# Designing a minibinder against a bacterial acetyltransferase

A loop tyrosine, offering both an aromatic ring and a hydrogen-bonding hydroxyl, marks the site on this bacterial acetyltransferase. Nearby lie a helix with acidic and nonpolar side chains, and a hydrophobic pocket. The 63-residue binder approaches with two helices and a short C-terminal tail. All structures here are computed, and every outcome reflects a prediction about the interface, not a measured affinity.

Target sequence: MQNTIIQKAVNKDLNSILEITKDALNAMKTMNFHQWDENYPNEIVFQEDIQAQELYVFKENDEILGFICINEKFKPEFYKQVIFNKNYDDKAFYLHRLAVKQNAKGKGVAQKLLNFCENFALENHKASLRADTHSKNFPMNSLFKKLDFNFCGNFDIPNYQDPFLAYEKILNQKAF

Starting binder: MSTLNVTQPELKMMIAISYKRFKEVKAMVEEEGTPEDKEELGILISILIILKREFDARTGGNI

Predicted complex (target, then binder):
């Protein structure tokens, strides 16, 4: 029986996180888009995520198979043409820096990390999850749609040739 | 909120230069670096945290 857990990342996890990040970089190159590069996200980015207790790892039998960062960062400047539900601007979590180990693709790790974030948000009295991804990151875009995230518009980041797509999931505080 | 008055290309370049130097100095410290190397490493970490926070504020929930 597989032993799985999602928990806060700790400093000893850093090398595994960096290895997964390097594999994700290579996968993005293979899919011909550049959401990340060799300089971002870097070691210091993840060290600060860990220090802030905002980075979570998915472990299976003590092996880290994926990670995600979740926090309350402000709406970014480039989001001016993105339409989020304004009633939730002060009640949202933002999702950052999700990656899954290449040999763990197909095990639903990304979906499990996103489901964890939904439950974490509800436990912390948040009303929505907000995220964005590169328009050519088709697996991530498909997963957002599968998990009932609503498309909220696109935006351009300077020096990127392709737009990013923004999503919001309104969390149902009353199922019925 | 963004507090640095730099363009996005400038920010990306600042990150790239600082991170390259960080890796170099970190290696020097690991090979019995000088007190000056250790001081530079601390400054580079502080710089990279500032730049990371600015980048995150601008790009938001980039996943």
């Amino acid at each position: 029986m597989q032993n799985t857990i999602i928990q806060k990342a700790v400093n000893k996890d850093l090398n595994s996180i960096l290895e997964i990040t390097k594999d994700a970089l290579n996968a993005m190159k293979t899919m011909n888009f550049h959401q990340w590069d060799e300089n971002y996200p870097n070691e210091i980015v993840f060290q600060e995520d860990i220090q802030a207790q905002e980075l979570y790892v998915f472990k299976e039998n003590d092996e880290i198979l994926g990670f995600i960062c979740i926090n309350e960062k402000f709406k970014p400047e480039f989001y001016k043409q993105v339409i989020f539900n304004k009633n939730y601007d002060d009640k949202a979590f933002y999702l950052h820096r999700l990656a899954v180990k290449q040999n763990a693709k197909g095990k639903g790790v990304a979906q499990k990390l996103l489901n964890f974030c939904e439950n974490f948000a509800l436990e912390n009295h948040k009303a929505s999850l907000r995220a964005d991804t590169h328009s050519k990151n088709f697996p991530m875009n498909s997963l957002f749609k599968k998990l009932d995230f609503n498309f909220c518009g696109n935006f351009d980041i300077p020096n990127y040739q392709d737009p990013f797509l923004a999503y919001e999931k309104i969390l149902n505080q009353k199922a019925f | 909120m963004s507090t640095l008055n730099v363009t996005q290309p400038e920010l990306k370049m600042m990150i790239a230069i600082s991170y390259k130097r960080f890796k170099e100095v970190k290696a020097m410290v690991e090979e019995e670096g000088t007190p000056e190397d250790k001081e530079e490493l601390g400054i580079l970490i502080s710089i990279l945290i500032i730049l990371k926070r600015e980048f995150d504020a601008r790009t938001g929930g980039n996943i």

Each design is made from, and compared with, the best so far, called the reference.

1. L48I+I63T changes binder Leu48, which rests on target Ile44, and the terminal Ile63, which sits among target Leu95, Leu98, Thr133 and Phe144. Computed binding goes down sharply, and the starting binder remains the reference. The variant cannot be placed reliably. A polar threonine may suit the pocket poorly, but the two mutations cannot be separated.

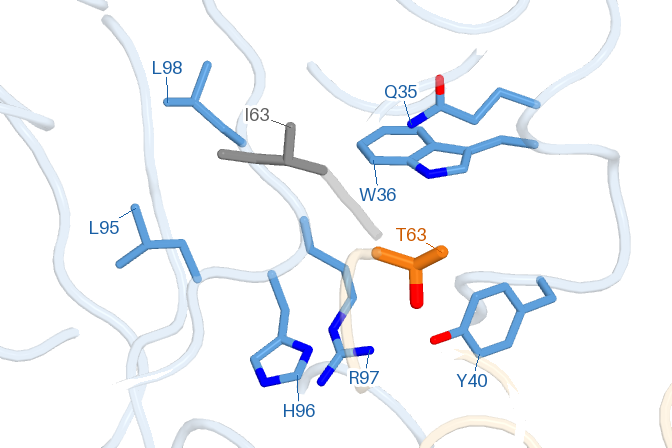
I63T laid onto the earlier pose, with the old side chain gray, the new one orange, and target residues, including Gln35, Leu95 and Leu98, blue. These views use one predicted model apiece and draw its polar contacts as dashes; the text follows the consensus of the predictions, so the two can differ.

2. N62H replaces a tail asparagine that touches target Gln35 and Phe164 and pairs its backbone with that of Arg97. The predicted effect is positive, and this design becomes the reference. His62 keeps those contacts and adds a hydrogen bond to target Asp132, the likely source of the gain.

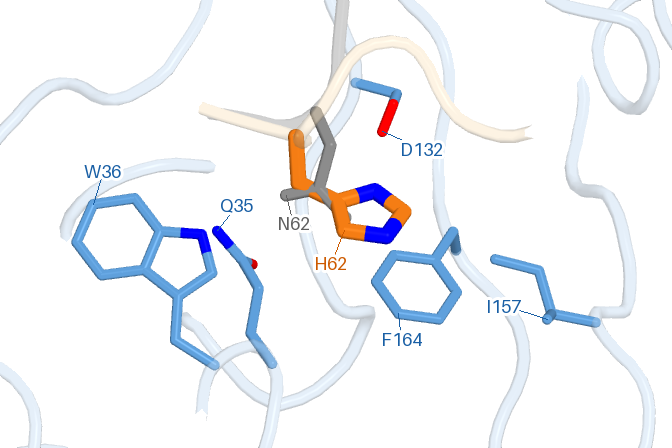
N62H beside target Gln35, Asp132 and Phe164.

3. F55N+I63M alters the binder ring lying against target Tyr40, the loop tyrosine, and the isoleucine in the pocket. Computed binding is about the same, so the reference stands. Asn55 only grazes Tyr40, while Met63 occupies the pocket and hydrogen-bonds through its backbone to target Gln35 and Trp36. A gain may offset a loss, or both mutations may be tolerated.

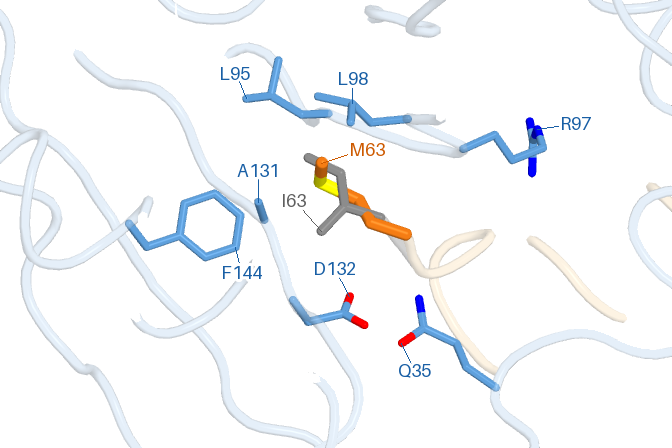
I63M among target Leu95, Leu98, Asp132 and Phe144.

4. K12R exchanges a first-helix lysine that scarcely reaches target Asp37 and Tyr160. The calculation favors it, and it is carried forward. Arg12 forms a salt bridge with Asp37 and a hydrogen bond to Tyr160, probably helped by its longer reach and broad guanidinium group.

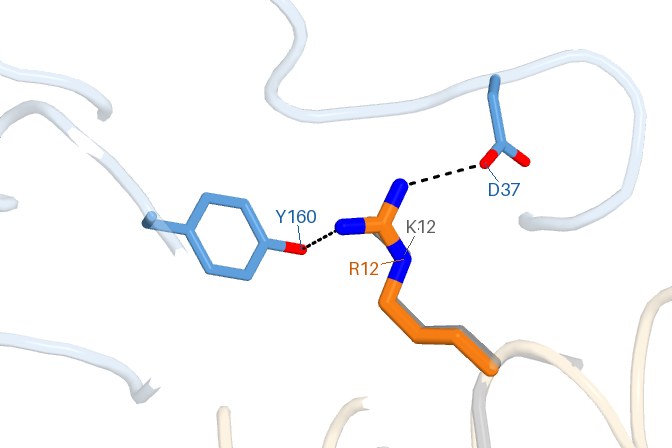
K12R with target Asp37 and Tyr160.

5. Q8F+K52Y changes both helices. Binder Gln8 touches target Ile157 and Pro158; Lys52 touches target Val45 and pairs with Glu48 and Asp49, but lies near the positive Lys73 and Arg97. Computed binding goes up, and both mutations enter the reference. Phe8 adds contact with target Phe78. Tyr52 nestles against target Tyr40, Asn42, Ile44 and Val45, hydrogen-bonding to Asn42 and the Asn39 backbone. Broader packing and relief of charge repulsion plausibly contribute, though neither mutation can be credited alone.

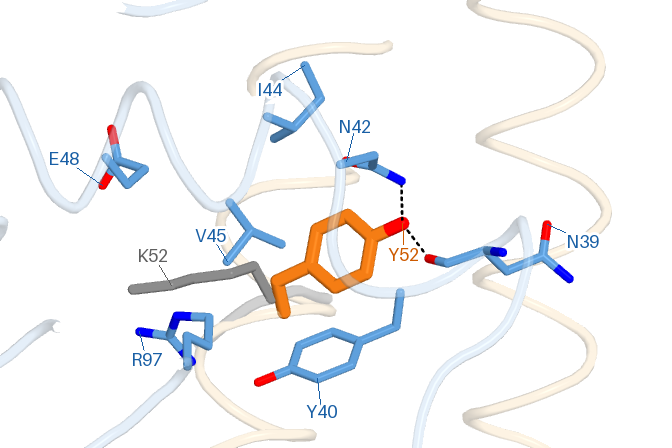
K52Y amid target Asn39, Tyr40, Asn42, Ile44 and Val45.

6. Y52H puts a smaller ring in place of the tyrosine spanning target Asn39 to Val45. The predicted effect is strongly negative, and Tyr52 stays. His52 retains only the Val45 contact, apparently too short to reproduce the phenol's packing and hydrogen bonds.

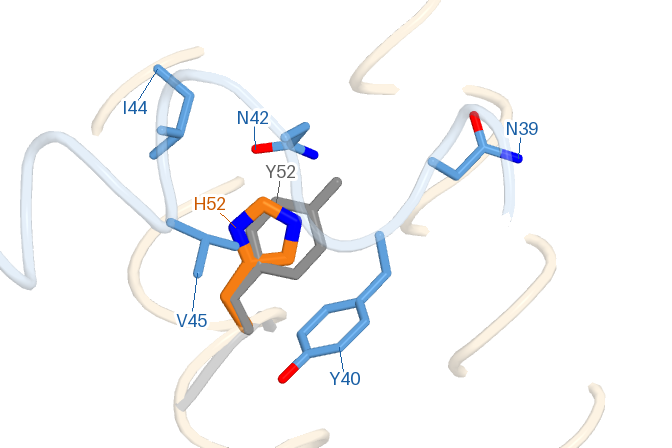
Y52H with target Asn39, Tyr40, Asn42 and Val45.

7. R58E reverses the charge of an arginine that lies against target Glu77 and Phe78, forming a salt bridge with the former and a backbone hydrogen bond with the latter. The calculation heavily disfavors it, and it is dropped. Glu58 merely brushes Phe78, probably because Glu77 now repels it.

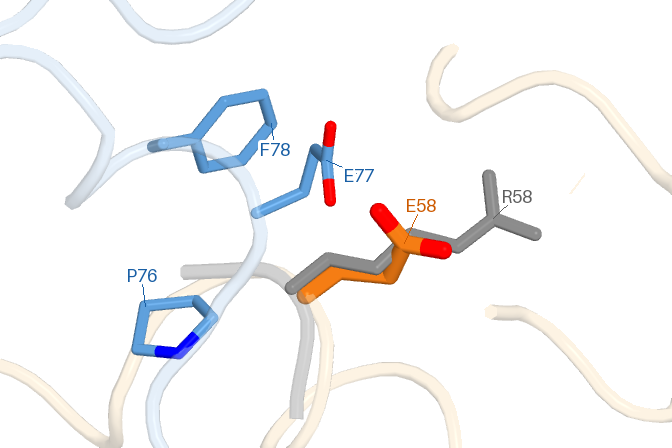
R58E beside target Pro76, Glu77 and Phe78.

8. D56E+H62P replaces binder Asp56, which bonds to target Tyr40 and Arg97, and His62, which bonds to target Asp132 and the Arg97 backbone. The predicted effect is roughly neutral, and neither mutation is kept. Glu56 trades the Tyr40 bond for an added salt bridge with target Lys73. Pro62 still touches target Gln35 and Phe164 but loses the hydrogen bonds. These changes may cancel.

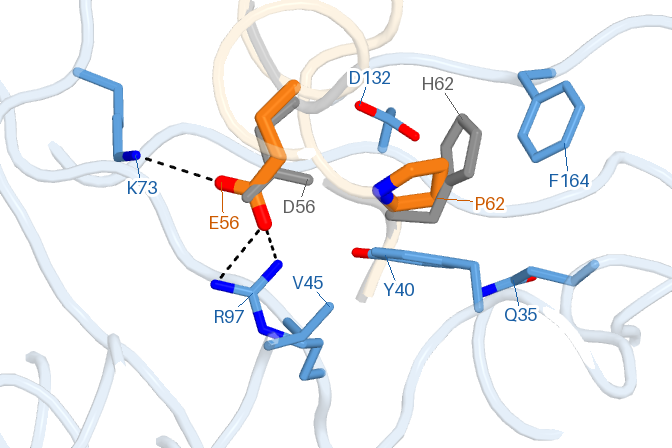
D56E+H62P with target Tyr40, Lys73, Arg97, Asp132 and Phe164.

9. D56P substitutes proline for the same aspartate, the partner of target Tyr40 and Arg97. Computed binding goes down, and the reference holds. Pro56 touches target Phe78 instead, the pose shifts, and binder Arg53 loses its salt bridge with target Glu48. Both the missing carboxylate and proline's strain on a helix could be responsible.

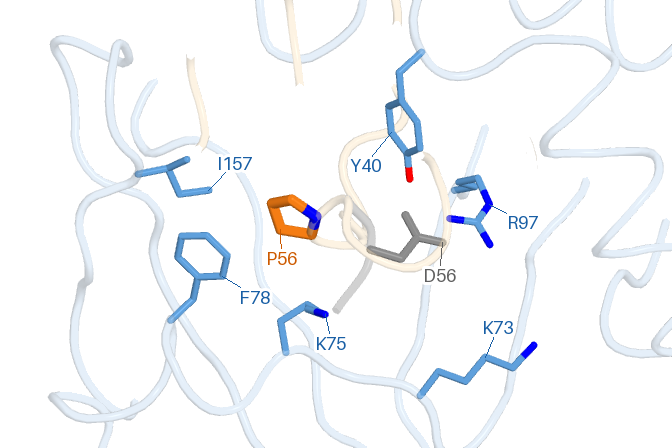
D56P with target Tyr40, Phe78 and Arg97.

10. T59A trims a threonine that contacts target Phe78 and Ile157. Computed binding hardly moves, and Thr59 is retained. Ala59 makes only glancing contacts and binder Arg58 loses its salt bridge, but new packing by binder Pro9 and Arg12 may compensate.

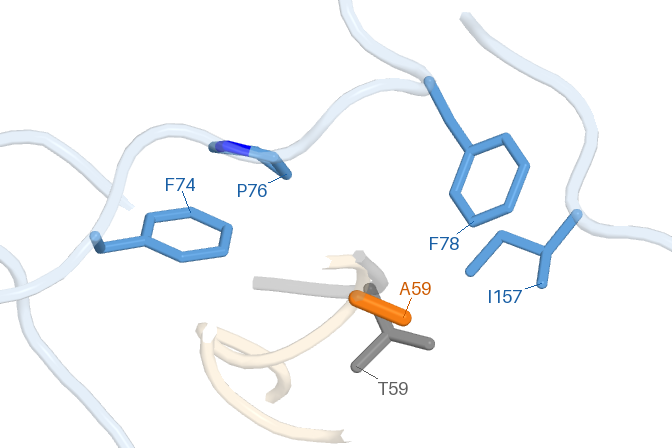
T59A near target Phe74, Pro76, Phe78 and Ile157.

11. F55I swaps the ring resting on target Tyr40 for a branched aliphatic chain. This design is strongly disfavored by the calculation and set aside. Ile55 still touches Tyr40, although binder Ile63 loses target Met140. The contacts do not explain so large a drop, especially as asparagine is tolerated here alongside I63M.

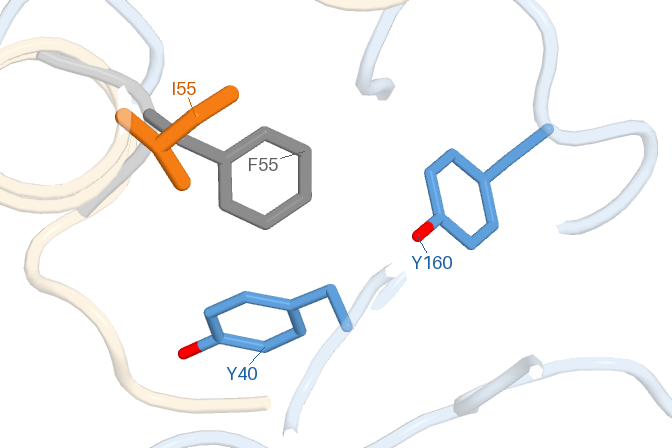
F55I with target Tyr40 and Tyr160.

12. L48I+Y52N alters the leucine on target Ile44 and the tyrosine spanning target Asn39 to Val45. The predicted effect is negative, leaving the reference unchanged. Ile48 still meets Ile44, whereas Asn52 holds Asn42 and Val45 but gives up Asn39, Tyr40 and Ile44. Losing the ring is the likelier cause, given design 6, though it is not isolated here.

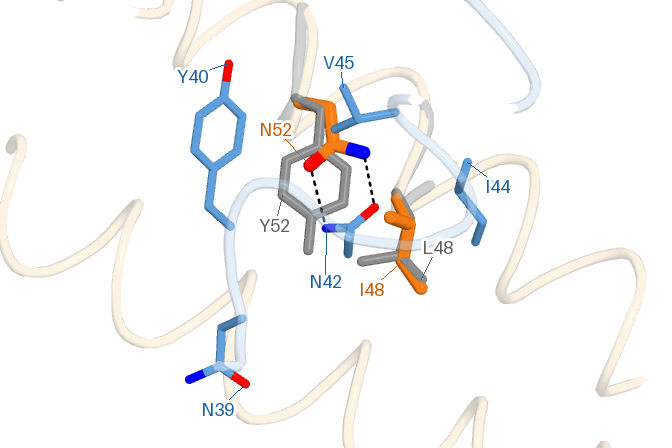
L48I+Y52N facing target Tyr40, Asn42, Ile44 and Val45.

13. Y19I+R53V replaces binder Tyr19, which touches target Asn42 and hydrogen-bonds to Glu43, and binder Arg53, which pairs with target Glu48. Computed binding goes down steeply, and both mutations are discarded. Ile19 hardly reaches the target, and Val53 has no lasting contact. Short nonpolar chains probably cannot serve this acidic helix, but each mutation's share is unknown.

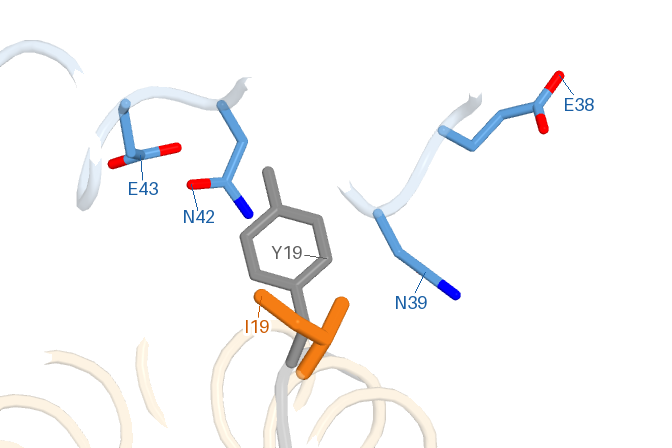
Y19I near target Asn39, Asn42 and Glu43.

14. G60Y adds a ring at the start of the tail, where glycine's backbone hydrogen-bonds to target His96. The predicted effect is large and negative, so Gly60 remains. Tyr60 finds target Tyr79, Val82 and Phe84 and makes new backbone bonds, but the His96 bond disappears, as does some packing by binder Phe8, Tyr52 and Arg58. Accommodating the ring seems to disturb the wider interface.

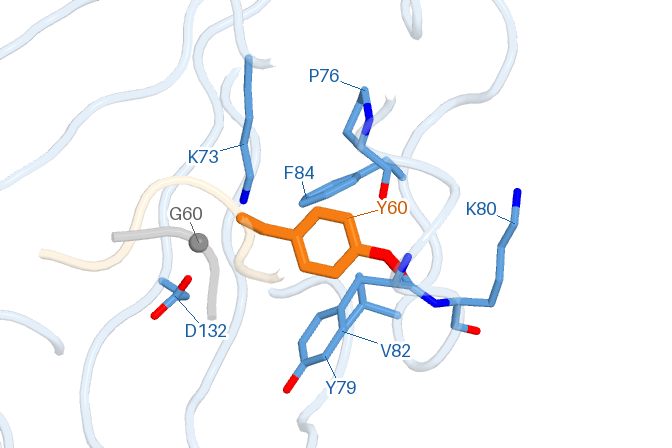
G60Y among target Tyr79, Val82, Phe84 and Asp132.

15. I49Q+G60K changes an isoleucine lying on target Glu48 and the glycine bonded to target His96. The calculation disfavors the pair by a wide margin, and neither is adopted. Gln49 only skims the target; Lys60 keeps the His96 bond and touches target Phe74, Pro76, Tyr79 and Tyr94. Position 60 may need glycine's small size or flexibility, although I49Q could also contribute.

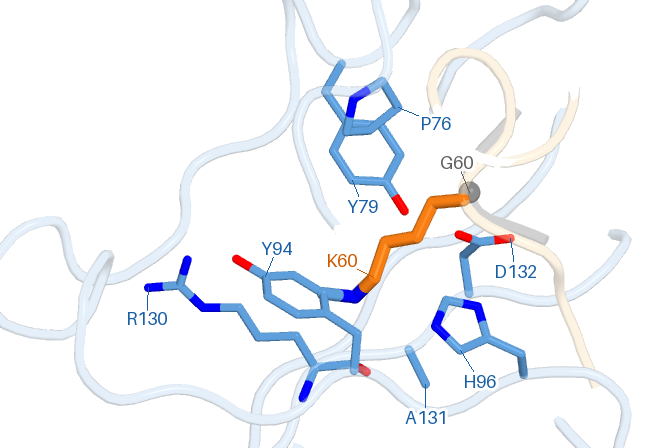
G60K with target Pro76, Tyr79, Tyr94 and His96.

16. R58M removes the charge from the residue that meets target Glu77 and Phe78. Computed binding goes down, and Arg58 stays. Met58 preserves packing against Phe78 but has no salt bridge. The loss is milder than with glutamate, consistent with a preference for positive over neutral over negative.

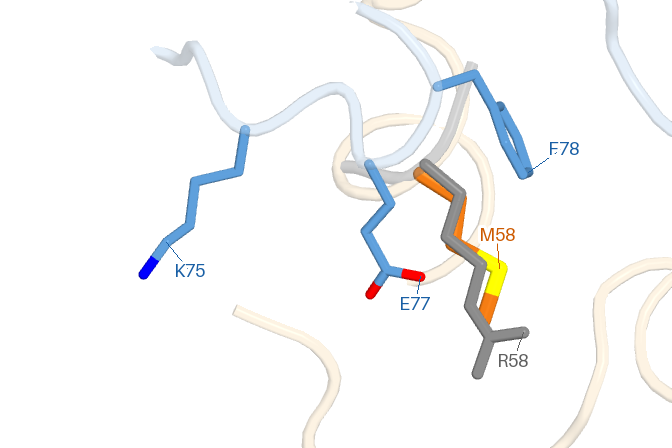
R58M beside target Lys75, Glu77 and Phe78.

17. G61M enlarges a tail glycine in faint contact with target Tyr40, His96 and Arg97. It is disfavored by the calculation and not kept. Met61 makes broad contact, including target Phe74, Tyr79 and Tyr94, but binder Gly60 and His62 lose their backbone bonds to His96 and Arg97. The added bulk probably displaces the tail.

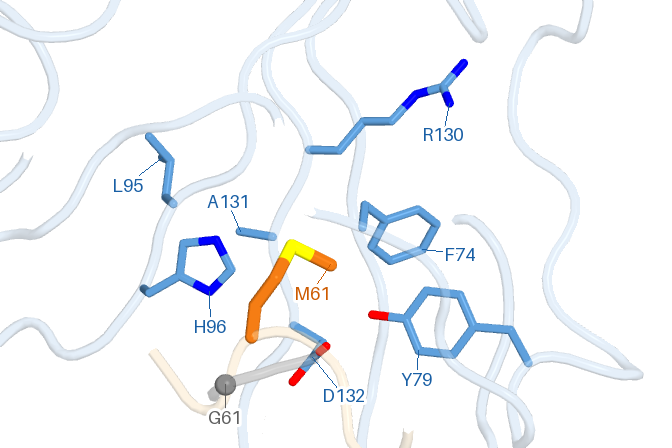
G61M among target Phe74, Tyr79, His96 and Asp132.

The best overall is design 5, carrying Q8F+K12R+K52Y+N62H. Its computed binding is far above that of the start, and its interface is predicted with confidence.

Final binder: MSTLNVTFPELRMMIAISYKRFKEVKAMVEEEGTPEDKEELGILISILIILYREFDARTGGHI

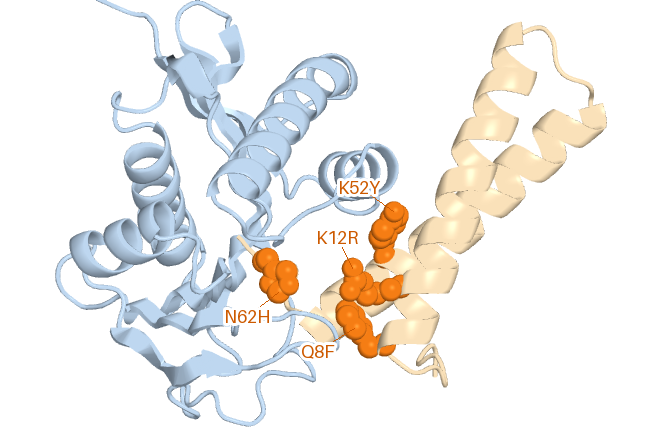
The final complex, with the target pale blue, the binder pale orange and the side chains of Q8F+K12R+K52Y+N62H as orange spheres.

On the binder's helices, the predictions favor aromatic side chains: Tyr52 across target Asn39 to Val45, and phenylalanine over isoleucine at position 55 against target Tyr40. Binder Phe8 and Tyr19 fit this pattern, though they are tested only in paired mutations. Complementary charges are also favored: arginines at 12, 58 and probably 53, facing target Asp37, Glu77 and Glu48 respectively, and an acid at 56 facing target Arg97.

In the tail, the predictions favor glycines at 60 and 61, histidine at 62 beside target Asp132, and apparently a hydrophobic isoleucine or methionine at 63 for the pocket. They argue against smaller residues at 52, proline at 56, an acid at 58, and bulk at either glycine, even when that bulk makes new contacts.